Mutating a minibinder against Fulvivirga diphthine--ammonia ligase

The starting design was a 75-residue minibinder docked against diphthine--ammonia ligase from Fulvivirga, or possibly one domain of it. All structures and outcomes here were computed, with each predicted complex judged at its interface, and none was measured.

Target: MGKKPKIHISWSGGKDSALALHKIQQSDKYEIVGLHTVIEEDSGRVGIHNIKEEFIAAQAEELGLPLTKLYLKKKPMAYDKLMVEYYQSLKAEGIDYVMFGDIFLEDLKDFRESLMRKSGMRGLYPLWKKDSEKLIYEFLSEGFKTKLCAVDAKFIDAQWVGKALDSAFIMEHSNIDPCGENGEYHSFVVDGPIFKNQIPLKVTDKYEHDFTFKVKNKKGEEEVINDKFYFAEFELS

Starting design: QVVIILEFPAESYGTESFLRFLFEKLAKIANVRYYVNDDGNFVVEFEFDESREDEVEELIIELARRFIRRQSLFQ

The binder's first strand paired with a target strand through backbone hydrogen bonds to Lys214 and Lys216, while binder Leu6, Phe8, Ala64 and Ile68 gathered around target Phe213. Its first helix lay along target Lys74 to Met77 and the helix bearing Asp107 and Phe111. The end of its second helix and its tail reached toward target Ser12, Val38 and His186.

1. Binder Gln1 to Asn and Glu16 to Gln scored about level with the start, which was kept. Hydrogen bonds to target Lys218 and the Met77 backbone disappeared, while Gln16 still rested on target Pro76. Neither bond seemed essential.

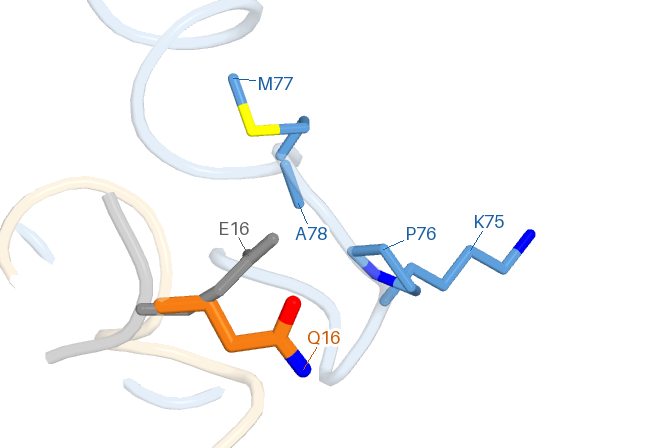
Glu16 to Gln near target Pro76 and Met77, with the old side chain gray, the new one orange and target residues blue. Dashes in these pictures mark polar contacts in a single prediction; a bond that most other predictions lack is treated as absent in the text.

2. With Tyr13 to Pro and Ser17 to Val, the mutant scored below the start. Tyr13 had packed on target Glu40, Leu72 and Lys74 and hydrogen-bonded to Asp42; proline only grazed Glu40. Val17 added contacts with target Met77 and Asp80. Losing the ring or straining the first helix could explain the drop, though valine may have contributed.

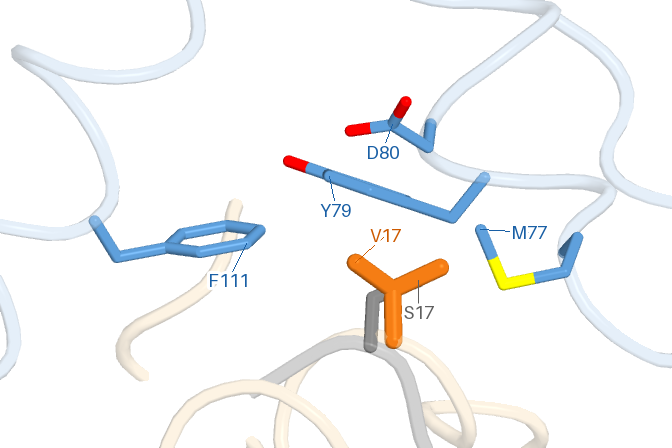
Ser17 to Val among target Met77, Tyr79, Asp80 and Phe111.

3. Gly14 to Tyr, Arg69 to Lys and Gln75 to Asn scored above the start, and all were carried forward in the best design so far. Where glycine had offered almost nothing, Tyr14 packed on target Glu40, Leu72 and Lys74 and hydrogen-bonded to Asp42, while binder Tyr13 shifted toward target Lys75 and Pro76. Lys69 gave up a salt bridge to target Asp152 but escaped the like charge of Lys154. Asn75 traded a hydrogen bond with target Ser10 for one with the Val38 backbone. Any of these may have helped.

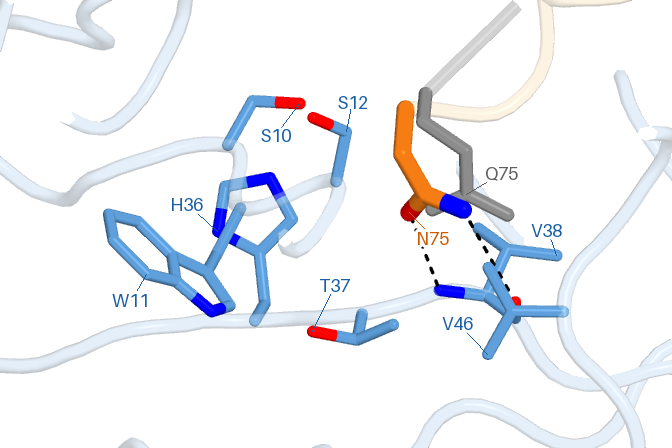
Gln75 to Asn near target Ser10, Ser12 and Val38.

4. Arg20 to Asp and Ser72 to Tyr scored on a par with the best design so far and were not kept. Asp20 nearly lost touch with target Met77. Position 72 left target Ile48 for Asp107, Leu108 and Phe111, gaining contacts without a net benefit.

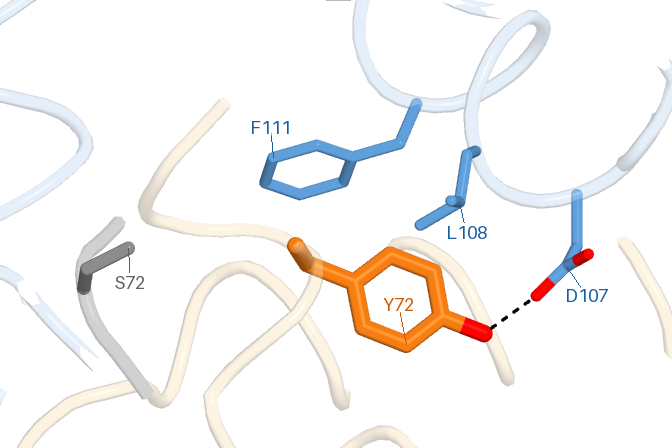
Ser72 to Tyr beside target Asp107, Leu108 and Phe111, with the old binder overlaid on the new pose.

5. The mutant carrying Ile5 to Gln and Leu6 to Phe scored far below the best design so far. Gln5 kept the backbone bond to target Lys216 but stopped packing on it. Phe6 touched target Phe213 and Val215, just as leucine had, so any crowding by the larger ring is only an inference.

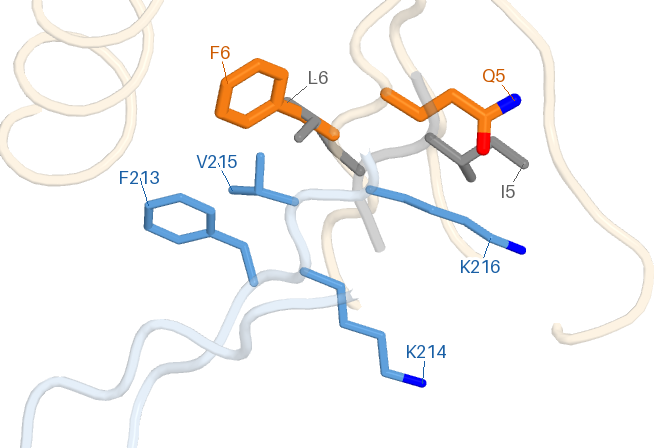
Leu6 to Phe and Ile5 to Gln along target Phe213 to Lys216.

6. Phe8 to Tyr, Leu19 to Tyr and Ser72 to Tyr together scored far below the best design so far. Tyr8 stayed on target Phe213, position 19 remained off the interface, and Tyr72 now met target His186. Because Tyr72 had been tolerated in mutant 4, the other two mutations looked more suspect, perhaps disturbing the binder's own packing.

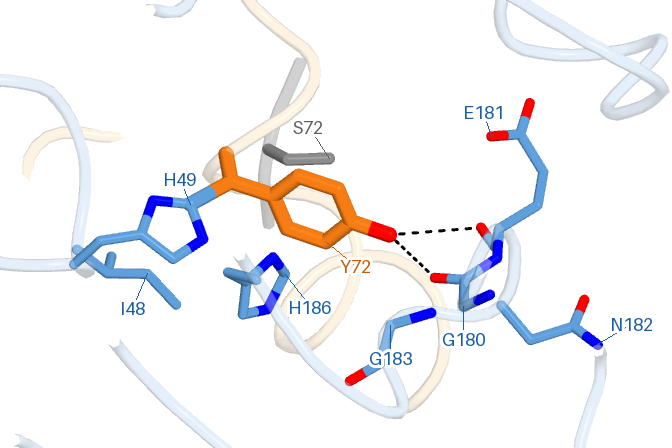
Ser72 to Tyr near target Ile48, His49 and His186.

7. Gln71 to Met and Phe74 to His left the score about unchanged and were set aside. Position 71 lost only faint contacts. In the tail, His74 preserved packing on target Val38 and Tyr79 and added Leu72, suggesting that a more polar ring could also fit.

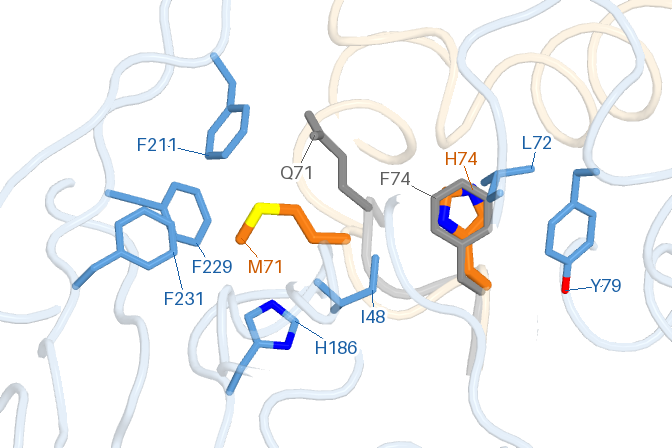
Phe74 to His and Gln71 to Met near target Ile48, Leu72 and Tyr79.

8. Leu6 to Phe, Lys25 to Arg and Arg65 to Lys scored far below the best design so far. Arg25 gained a salt bridge to target Asp110, and positions 6 and 65 kept their partners, including target Phe213. Those contacts did not explain the fall, but sharing Phe6 with mutant 5 pointed toward that ring.

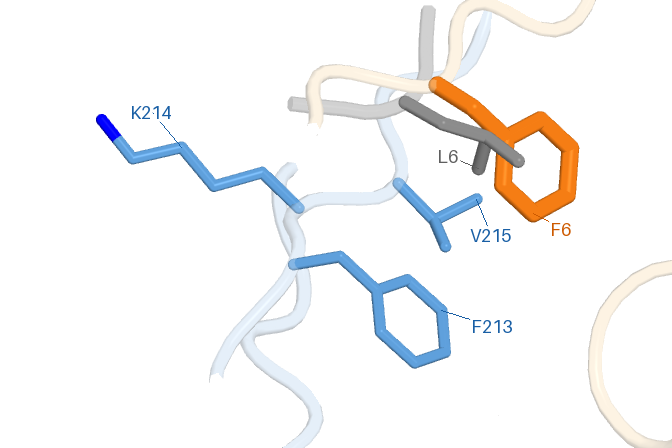
Leu6 to Phe against target Phe213 and Val215.

9. Ile4 to Tyr with Ala64 to Ile also scored far below the best design so far. Tyr4 added target Val215 to its Asn217 contact, and Ile64 stayed on target Phe213, but binder Glu7 lost its backbone bond to target Lys214. The added bulk may have pried the paired strands apart.

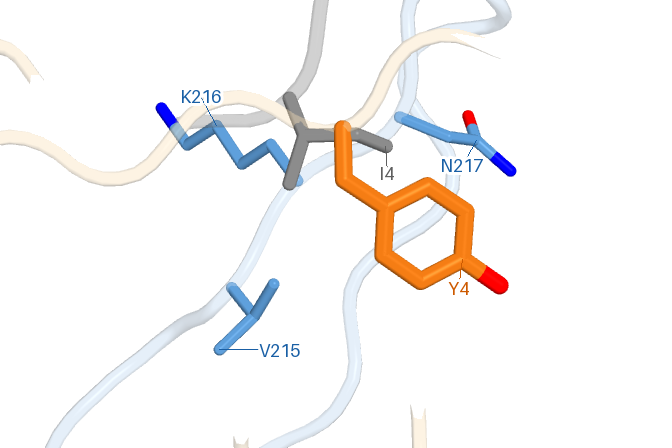
Ile4 to Tyr beside target Val215, Lys216 and Asn217.

10. After Arg20 to Trp and Asn75 to Met, the score fell below the best design so far. Trp20 lost target Met77, and Met75 exchanged target Ser12 and Val38, hydrogen bond included, for Val46. Since shortening residue 20 had been tolerated in mutant 4, the loss of the small polar tail residue was a plausible cause.

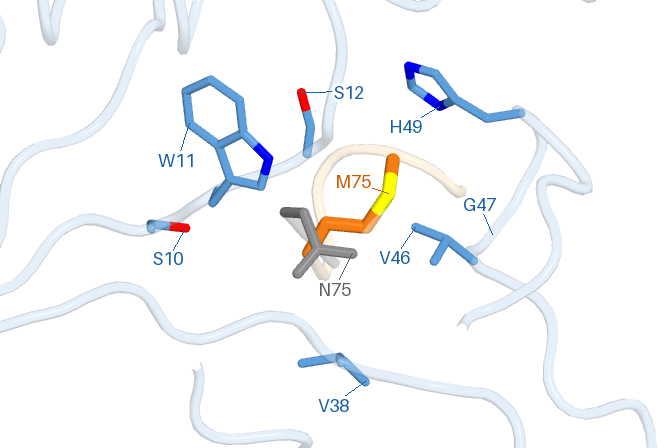
Asn75 to Met near target Ser12, Val38 and Val46.

11. Phe8 to Tyr and Tyr14 to Met scored below the best design so far. Tyr8 again stayed on target Phe213. Met14 kept only target Glu40, losing Leu72, Lys74 and the bonds to Asp42, for which it had no hydroxyl. Both mutations remained suspects.

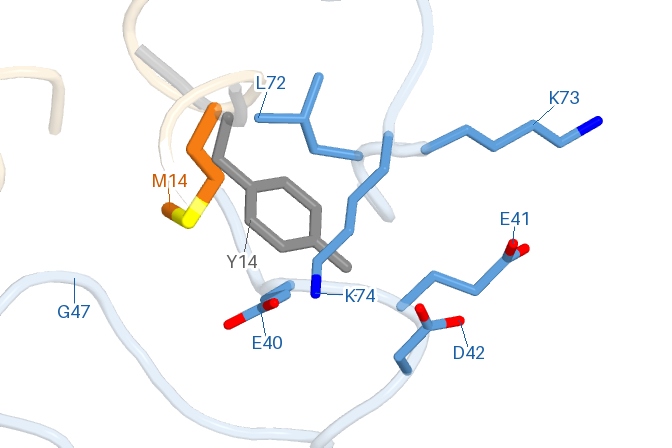
Tyr14 to Met near target Glu40, Asp42, Leu72 and Lys74.

12. A mutant with Ile5 to Glu and Lys25 to Tyr scored below the best design so far. Glu5 kept its packing and backbone bond with target Lys216, and position 25 lost only a marginal touch on target Asp107. Glutamate suits strands less well than isoleucine, which might matter, and binder Tyr14 also lost a bond to target Asp42.

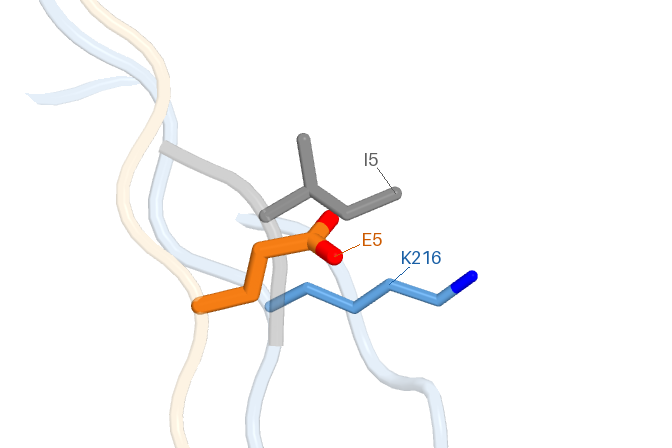
Ile5 to Glu beside target Lys216.

13. Pro9 to Tyr, Glu16 to Met and Phe18 to His scored far below the best design so far. Tyr9 packed more fully on target Thr212, and Met16 lost the bond to target Met77 that had seemed dispensable in mutant 1. Phe18 had covered target Asp107, Leu108 and Phe111, whereas histidine just brushed Phe111. Losing that hydrophobic cover was the likeliest cost.

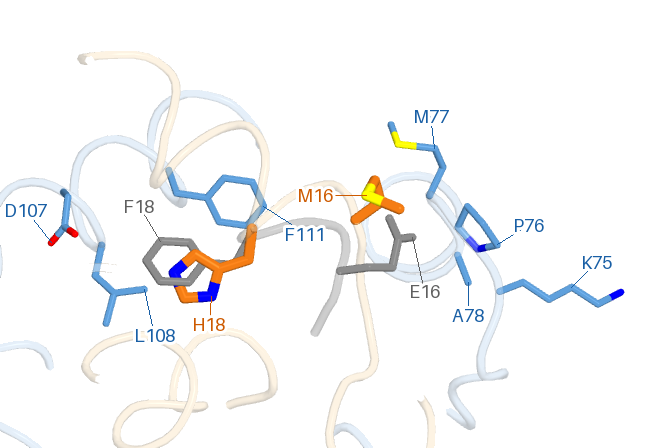
Phe18 to His and Glu16 to Met near target Pro76, Met77, Leu108 and Phe111.

14. Combining Ser17 to Val, Arg66 to Ile and Arg70 to His gave a score far below the best design so far. Val17 kept serine's partners, and His70 gained hydrogen bonds to the backbone of target Glu181 and Gly183. However, both arginines' salt bridges to target Asp107 vanished, probably leaving that acid poorly compensated.

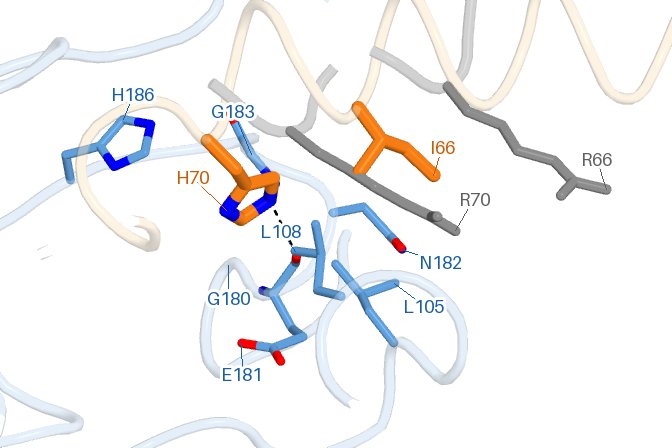
Arg70 to His and Arg66 to Ile near target Leu105, Glu181 and Gly183.

15. Tyr14 to Met, Arg66 to Ile and Leu73 to Arg scored below the best design so far. Arg73 kept leucine's contact with target Leu108 and formed salt bridges to Asp16 and Glu181. Meanwhile Met14 lost the bonds to target Asp42 and Ile66 its bridge to target Asp107, which may have masked any benefit.

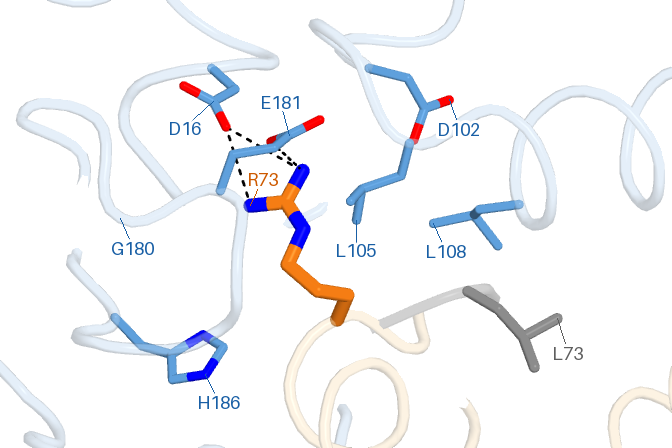
Leu73 to Arg near target Asp16, Leu108 and Glu181, with the old binder overlaid on the new pose.

16. For Phe21 to Lys and Lys25 to Glu, the score stayed near the best design so far, and neither was kept. Lys21 lost packing on target Asp110 and Phe111 and sat near the like charge of Arg117, while Glu25 made no lasting contact. The contacts did not explain this tolerance.

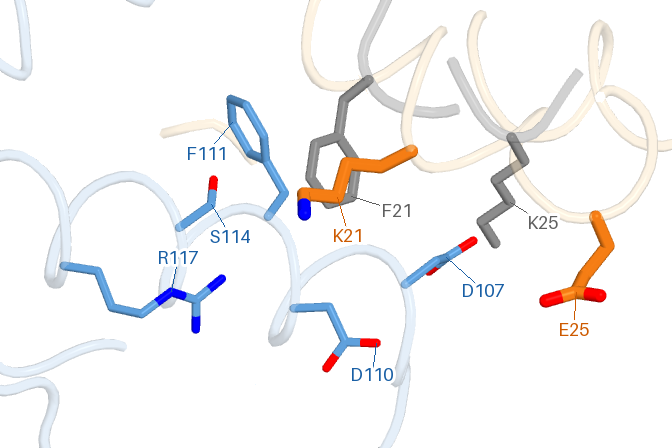
Phe21 to Lys and Lys25 to Glu near target Asp110, Phe111 and Arg117.

17. Glu57 to Arg and Leu73 to Lys scored above the best design so far, and both were kept. Position 57, previously off the interface, formed a salt bridge to target Glu223. Lys73 retained packing on target Leu108 and a backbone bond to Arg112 while adding bridges to Asp16 and Glu181. Matching these acids probably helped, though neither mutation was tested alone.

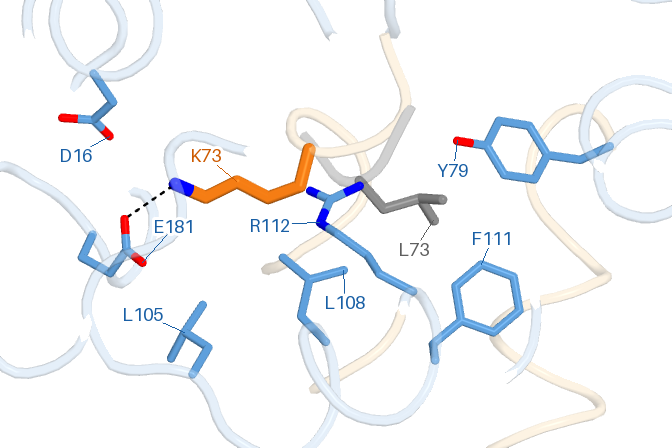
Leu73 to Lys among target Asp16, Leu108, Arg112 and Glu181.

Mutant 17 was the best overall, scoring above the start with a confidently predicted interface. It differed from the start by Tyr14, Arg57, Lys69, Lys73 and Asn75.

Final design: QVVIILEFPAESYYTESFLRFLFEKLAKIANVRYYVNDDGNFVVEFEFDESREDEVRELIIELARRFIKRQSKFN

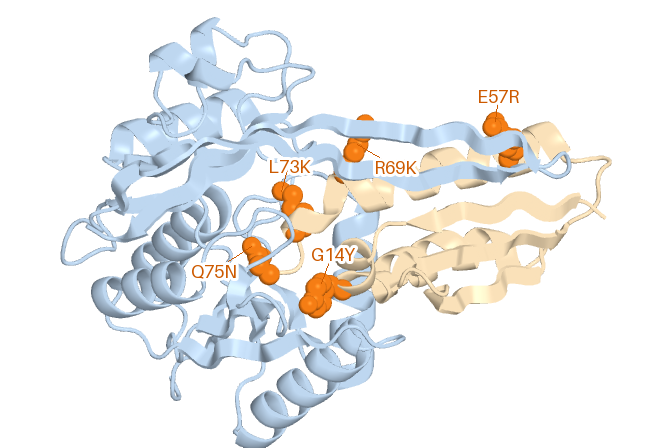
The final complex, with the target pale blue, the binder pale orange and side chains that differ from the start as orange spheres.

Mutations always came in groups, so what this target wants from a binder has to be inferred. The predictions favor an intact strand pairing through binder Ile5 and Glu7, with Leu6, Phe8 and Ala64 fitted around target Phe213. In the first helix they favor tyrosines at 13 and 14 along target Lys74, the latter bonding to Asp42, and Phe18 over target Leu108 and Phe111.

They also favor positive side chains facing the target's acids: binder Arg66 and Arg70 at Asp107, Lys73 at Asp16 and Glu181, and Arg57 at Glu223. A small polar residue seems to suit binder position 75, while positions 21, 71 and 74 appear more forgiving. The predictions argue against extra bulk around the strand pairing, especially Phe6, against losing the large rings at 13, 14 or 18, and against stripping target Asp107 of its charged partners.